Editing a minibinder against an Lrp/AsnC family regulator

The starting design is a 70-residue minibinder that lays a strand and a helix against its target, an Lrp/AsnC family transcriptional regulator from Alphaproteobacteria. All structures and binding changes described here are computed predictions, not measurements.

Target sequence: MREKKSTEFAPLDEKDRRILRSLQEDGRMSHLALAEKVNLSATPCVRRVRRLEEEGFIRQYAAAVDPRAAGFNVCVIVMMKLSAKTRQAAEKFTAAIAKVKAVSECHSLSGRYDYLCKVYARDVAEFESLVMSDLSQLPGLMDMESFFILSSPVDARGVPV

Starting binder sequence: GRPFSIRESENGYYILSYRWSRDADDDTEEARRERRRGAALMQAVIDVYRENDGRISLRETLRRAKARLA

The predicted pose of the binder on its target:
């Protein structure tokens, strides 16, 4: 008796991949322009985009703000180490850091550090102030080491679909 | 201690980082002065690096940054 295949995410076909690549580059591309780019008529293109949204391949549409144009001239990678590695310590820490607006990303890590964060500030003086007023107050934080981004030759490119 | 540090790697590169530790005595006037001094230097490093489109070495960037603050 053959077992029925129980699961797979609906596999992406070539047209789906071209749609995703195009929208990663320009999320405001009109359906007409997108259809032309991927060699579909408008109706099947719209239907594919809606399916990609409904199935969760497209999570959201959001503007990518230029930090320097918005007055955020410093971006810092912050490595953080907690005193305890319990679930309770992690829950307290993550709940608290979620409230720090300057933290644009926070990732749990395998290795010597427990978290990697990406922090924006207007300048280095403001970043130092954020460390002393906000980041150093995070529950369970024992150490942090910060690395200032000098340039970003590749930035927010997305995934290679 | 010193929250901003400059370390020379074995390959002759400078490593500039900001460190904080729970156990550091960071509430003294000396510590606050050092933080201000370090922040000013790091800012100058970033500024010089960007003004030159990253075309000069980090060593030269640091030298110019220090000169700017003198």
């Amino acid at each position: 008796m053959r077992e029925k295949k129980s699961t797979e995410f609906a596999p992406l076909d070539e047209k789906d991949r071209r749609i995703l690549r195009s929208l990663q580059e320009d999320g405001r591309m009109s359906h007409l322009a997108l259809a032309e780019k991927v060699n579909l008529s408008a109706t099947p293109c719209v239907r594919r985009v809606r399916r990609l949204e409904e199935e969760g391949f497209i999570r959201q549409y959001a503007a990518a703000v230029d930090p320097r144009a918005a007055g955020f001239n410093v971006c810092v990678i912050v490595m953080m180490k907690l005193s305890a590695k319990t679930r309770q310590a992690a829950e307290k820490f993550t709940a608290a850091i979620a409230k720090v607006k300057a933290v644009s990303e926070c990732h749990s890590l395998s290795g010597r550090y427990d978290y990697l964060c990406k922090v924006y500030a207007r300048d280095v003086a403001e970043f130092e102030s954020l460390v002393m007023s906000d980041l150093s107050q995070l529950p369970g934080l024992m150490d942090m080491e910060s690395f200032f981004i000098l340039s970003s030759p590749v930035d927010a490119r997305g995934v290679p679909v | 201690g010193r929250p901003f540090s400059i370390r020379e790697s074995e390959n002759g590169y400078y490593i500039l980082s900001y460190r904080w530790s729970r156990d550091a005595d960071d509430d003294t006037e000396e510590a606050r002065r050092e933080r201000r001094r370090g922040a000013a230097l790091m800012q100058a490093v970033i500024d010089v690096y960007r003004e030159n489109d990253g075309r000069i070495s980090l060593r030269e960037t640091l030298r110019r940054a220090k000169a700017r603050l003198a």

The binder's second strand pairs with a target strand, through backbone hydrogen bonds from binder Tyr18 and Trp20 to target Ser146 and Met144. The following loop reaches target Met142, and the binder's first helix lies across target Val124, Glu128 and Phe148. Each trial edits the best binder so far, called the parent sequence.

Would W20K/R35H be expected to raise or lower binding? Binder Trp20 nestles among target Val131, Ser136 and Leu141 through Met144, while binder Arg35 touches target Met132 and forms a salt bridge with target Glu128. The edits most likely lower it, and the parent stays. Lys20 offers only a hydrogen bond to the backbone of target Ser136, and His35 hardly reaches the target. Losing both the ring's packing and the charge pair probably explains the decline.

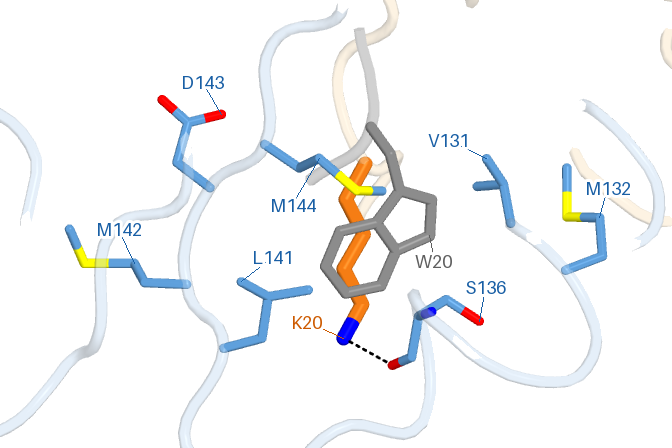
W20K is shown by target Val131, Ser136 and Leu141 through Met144, with the old side chain gray, the new one orange and target residues blue. The close-ups each come from a single predicted structure, whose polar contacts are dashed; a bond that most other predictions lack is treated as absent in the text.

How does Y14L/A39V/R55E affect the bound state? Binder Ala39 grazes target Val124 and Ala125, while binder Tyr14 and Arg55 make no lasting contact. The modelled bound state is stabilised, and this becomes the parent sequence. Val39 rests against target Val124, Ala125 and Glu128, and the other new residues stay off the target. Valine plausibly fills a gap left by alanine, though its effect is not isolated.

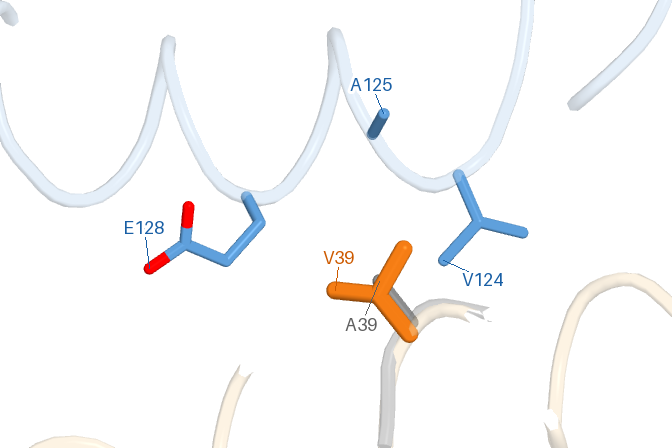
A39V is shown with target Val124, Ala125 and Glu128.

Is D26H/R32I bad news for binding? Binder Asp26, in the loop, just brushes target Met132, and binder Arg32, in the first helix, has no steady partner on the target. No, predicted binding rises, and both edits carry forward. His26 packs against target Met132, while Ile32 stays out of contact. A ring may suit the greasy methionine better than a carboxylate does.

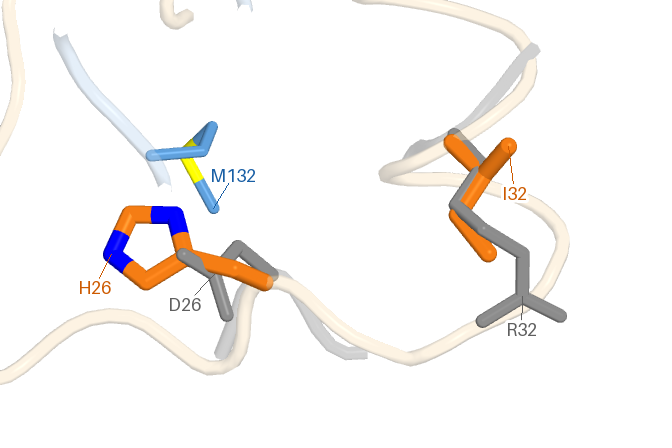
D26H/R32I is shown with target Met132.

Would the Y18I/R35W variant lose its grip? Binder Tyr18 lies against target Phe127, Val131 and Ser146, and binder Arg35 pairs with target Glu128. Yes, its grip is predicted to loosen, so the edits are dropped. Ile18 keeps the backbone bond but packs against target Phe148 instead, and binder Phe4 loses its contacts. Trp35 still touches target Glu128 and Met132 but forms no salt bridge, which suggests that bulk may not replace charge here.

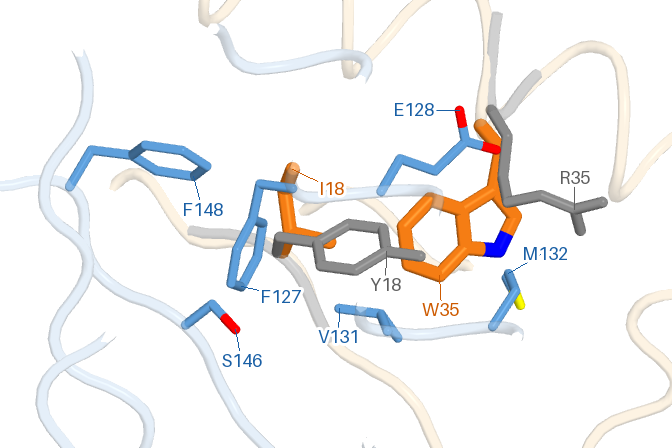
Y18I/R35W is shown with target Phe127, Glu128, Val131, Met132, Ser146 and Phe148.

Does R22E/Q43Y/Y49A enhance affinity over the parent sequence? Binder Arg22 hydrogen-bonds to the target backbone at Ser136, Leu141 and Met142, binder Gln43 does so at Val124, and binder Tyr49 leans on target Leu150. No, predicted affinity is greatly diminished, and the parent stays. The variant cannot be placed reliably on the target, so its contacts are unknown. One possible cause is that a glutamate side chain cannot donate hydrogen bonds to backbone carbonyls as arginine can.

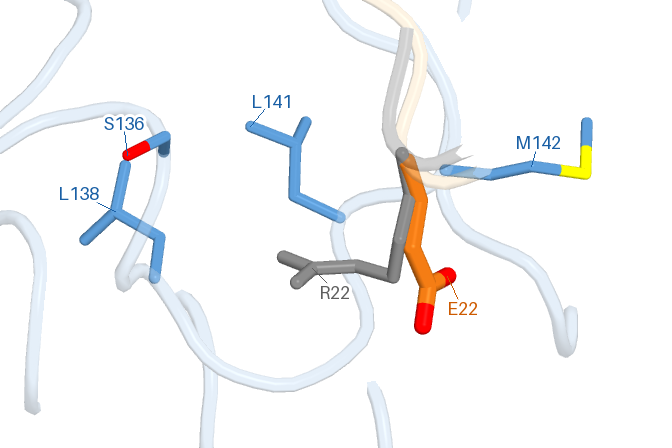
R22E is shown with target Ser136, Leu138, Leu141 and Met142.

Is it true that Y13K/D23R would impair recognition? Binder Tyr13 has no regular target contact, and binder Asp23 only skims target Met142. Not true: predicted recognition improves, and both edits join the parent sequence. Arg23 lies along target Met142 and forms a salt bridge with target Asp143, while Lys13 stays clear. Replacing a negative charge with a positive one beside an acidic residue is the likeliest benefit.

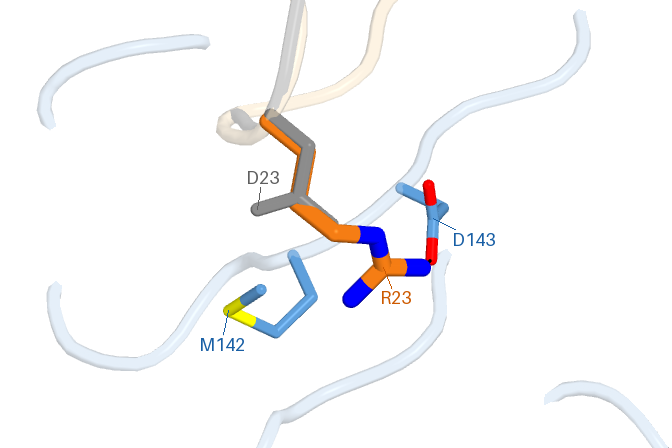
D23R is shown with target Met142 and Asp143.

Should F4A/R22V/Q43M raise or lower binding? Binder Phe4 touches target Val124 and Phe148, and the side chains of binder Arg22 and Gln43 bond to the target backbone. The edits are expected to lower it sharply and are discarded. Ala4 is out of reach. Val22 and Met43 still touch target Met142 and Val124 respectively, but their side chains form no hydrogen bonds. Those missing bonds and the missing ring may all contribute.

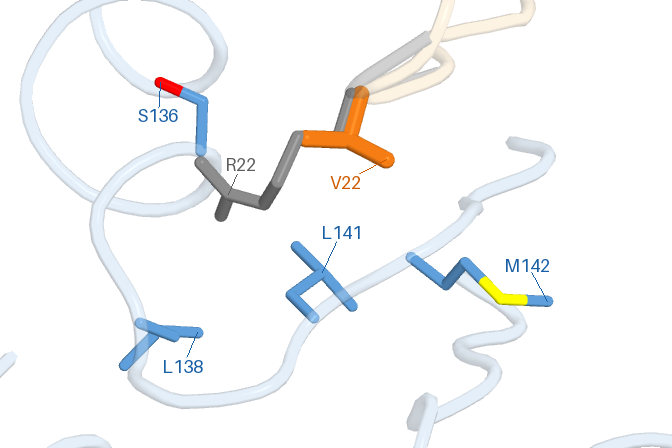
R22V is shown with target Ser136, Leu138, Leu141 and Met142.

What does S17D/R35N/R50I do to the bound state? Binder Ser17 hydrogen-bonds to target Glu145, binder Arg35 pairs with target Glu128, and binder Arg50 bonds to the backbone of target Asn73 beside the target's like-charged Arg68. The computed bound state is strongly destabilised, and the parent stays. Asp17 puts negative charge beside target Glu145, which loses a salt bridge to binder Arg7. Asn35 trades its salt bridge for a hydrogen bond, and Ile50 loses the backbone bond. Repulsion probably compounds these losses.

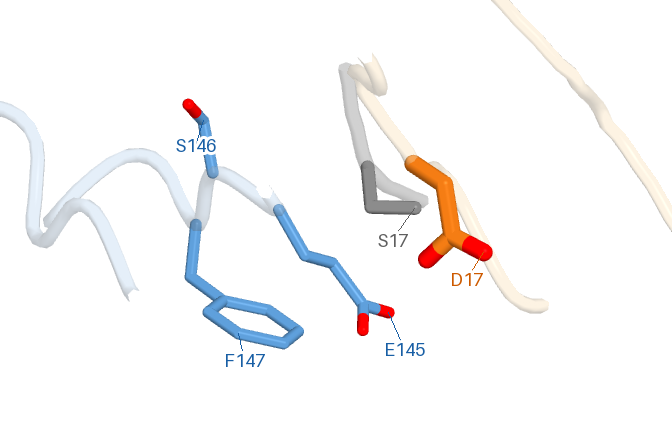
S17D is shown with target Glu145, Ser146 and Phe147.

Does R2P/E29P spell trouble for binding? Neither binder Arg2, near the chain's start, nor binder Glu29, at the head of the first helix, holds on to the target. No, predicted binding is about the same, and the parent is retained. The prolines make no steady contact either, and their rigidity may be tolerated because they sit outside the middle of a strand or helix.

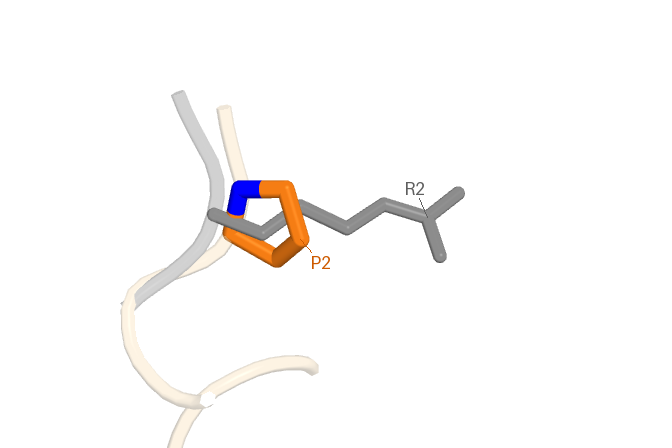
R2P is shown, with no target residue near enough to draw.

Would W20A/R23K/R50D loosen the binder's hold? Binder Trp20 packs between the target's helix and strand, binder Arg23 pairs with target Asp143, and binder Arg50 meets target Arg68 and Asn73. Yes, the predicted hold is far looser, and the edits are dropped. Ala20 scarcely reaches target Val131 and Met144, and Lys23 loses contact despite its positive charge. Asp50 gains a salt bridge with target Arg68, apparently too little to offset the losses.

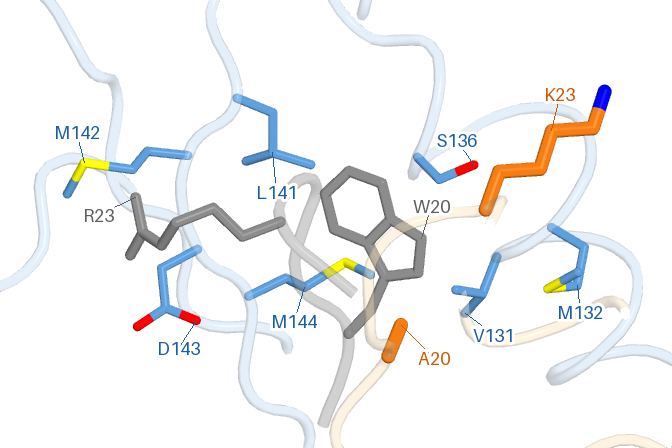
W20A/R23K is shown with target Val131, Met132, Ser136 and Leu141 through Met144.

Does the Y18K/E29P/M42V variant show enhanced affinity? Binder Tyr18 now touches target Glu128 and Val131, binder Met42 touches target Val124 and Phe148, and binder Glu29 is off the interface. No, computed affinity is diminished, and the parent stays. Lys18 gains a salt bridge with target Glu128 and Val42 keeps methionine's partners, but binder Arg7 and Ser17 let go of target Glu145. As with Y18I, losing the aromatic ring may matter, though neither trial tests that alone.

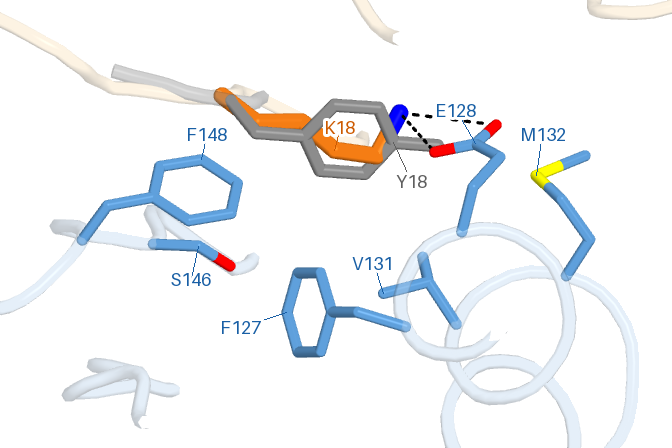
Y18K is shown with target Phe127, Glu128, Val131, Met132, Ser146 and Phe148.

F4N/Q43H/R50K would impair recognition: true or false? Binder Phe4 covers target Val124 and Phe148, while binder Gln43 and Arg50 bond to the target backbone at Val124 and Asn73. True, predicted recognition is badly impaired, and the edits are discarded. Asn4 loses contact, His43 and Lys50 only graze their partners, and binder Arg19 loses its salt bridge with target Glu145. Keeping polarity or charge seems insufficient when a hydrogen bond needs a particular reach and shape.

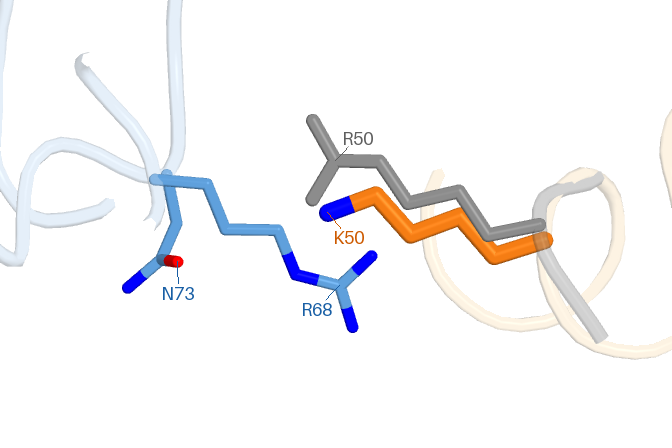
R50K is shown with target Arg68 and Asn73.

Would T28S/D53G move binding up or down? Binder Thr28 and Asp53 sit in loops with no persistent target contact. Neither: predicted binding is essentially unchanged, and the parent stays. Ser28 and Gly53 also remain off the interface, which probably explains the lack of effect.

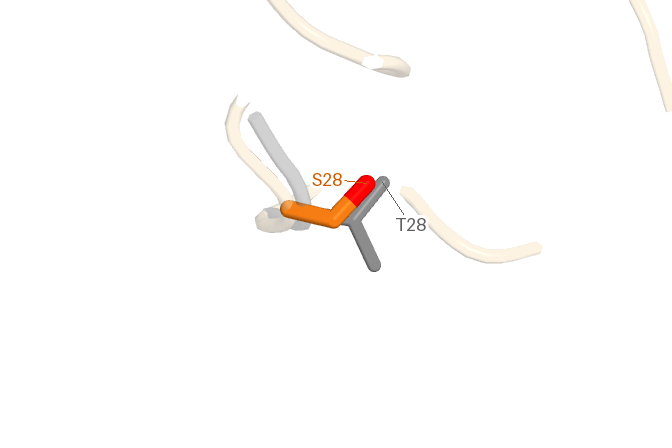
T28S is shown, with no target residue near enough to draw.

How does the bound state respond to M42V/L58A? Binder Met42 rests on target Val124 and Phe148, and binder Leu58, in the second helix, brushes target Leu150. The modelled bound state is stabilised, giving a new parent sequence. Val42 keeps the same partners and Ala58 is out of contact. Binder Leu14 and Leu16 now meet target Leu150 and Phe148 respectively, while binder Arg7 and Ser17 release target Glu145. Smaller side chains may let the strand settle differently. M42V also appears in the unsuccessful Y18K trial, so its companions seem to matter.

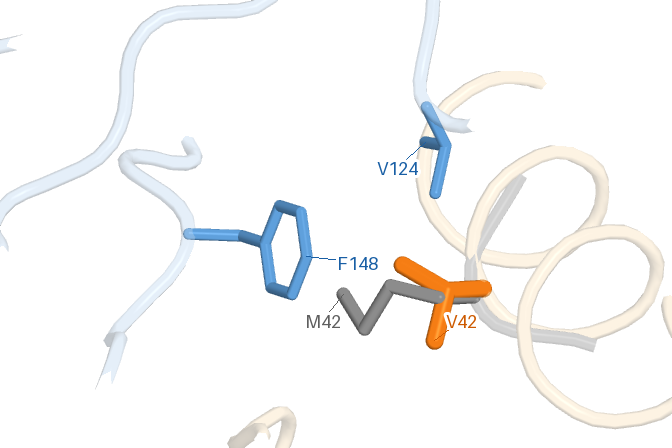
M42V is shown with target Val124 and Phe148.

Is R35K/V39L/Y49R bad news for binding? Binder Arg35 spans target Glu128 and Met132, binder Val39 meets target Val124, Ala125 and Glu128, and binder Tyr49 touches target Leu150. Yes, predicted binding suffers, and the parent stays. Lys35 keeps the salt bridge but leaves target Met132, Leu39 leaves target Ala125, and binder Phe4 slips off target Phe148. Arg49 adds a hydrogen bond to the backbone of target Leu150, but poorer packing seems to outweigh it.

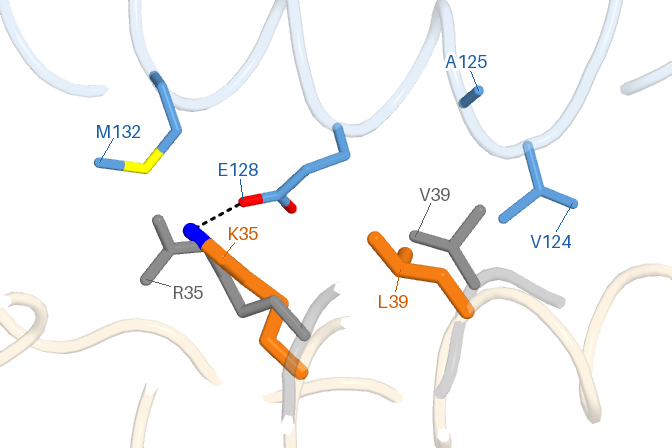
R35K/V39L is shown with target Val124, Ala125, Glu128 and Met132.

If the R2P/S5R variant were made, would it lose grip? Binder Arg2 and Ser5, the latter in the first strand, have no settled target contact. No, its predicted grip stays about the same, and the edits are not kept. Neither new residue engages the target, which fits the neutral result.

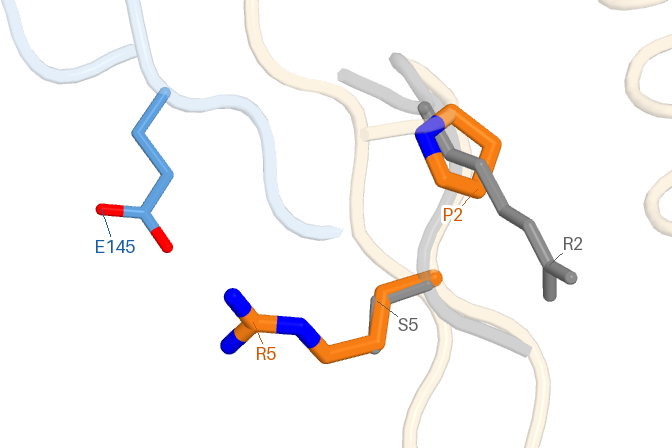
R2P/S5R is shown with target Glu145.

The best design overall carries Y13K/Y14L/D23R/D26H/R32I/A39V/M42V/R55E/L58A. It is predicted to bind far better than the starting design, with a confidently modelled interface.

Final binder sequence: GRPFSIRESENGKLILSYRWSRRADHDTEEAIRERRRGVALVQAVIDVYRENDGEISARETLRRAKARLA

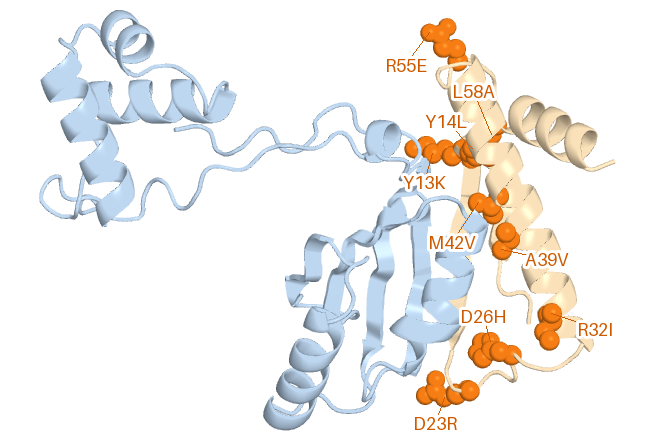
The final complex is shown with the target pale blue, the binder pale orange and side chains that differ from the start as orange spheres.

The predictions favor a binder that pairs with the target's strand and keeps aromatic side chains at binder positions 18 and 20, beside target Val131. They favor arginine at binder positions 19, 23 and 35, facing the target's acidic Glu145, Asp143 and Glu128, and hydrogen-bond donors that reach the target backbone, as binder Arg22, Gln43 and Arg50 do. Around target Val124 and Phe148, the preferred binder offers Phe4 and compact valines at 39 and 42, while its His26 and Tyr49 cover target Met132 and Leu150.

Because the edits come in groups, each preference is an inference. The predictions argue against removing those aromatic rings, placing an acid beside target Glu145, giving up hydrogen bonds to the target backbone, or assuming that lysine can stand in for arginine. They favor a new salt bridge where the surrounding packing and hydrogen bonds largely survive.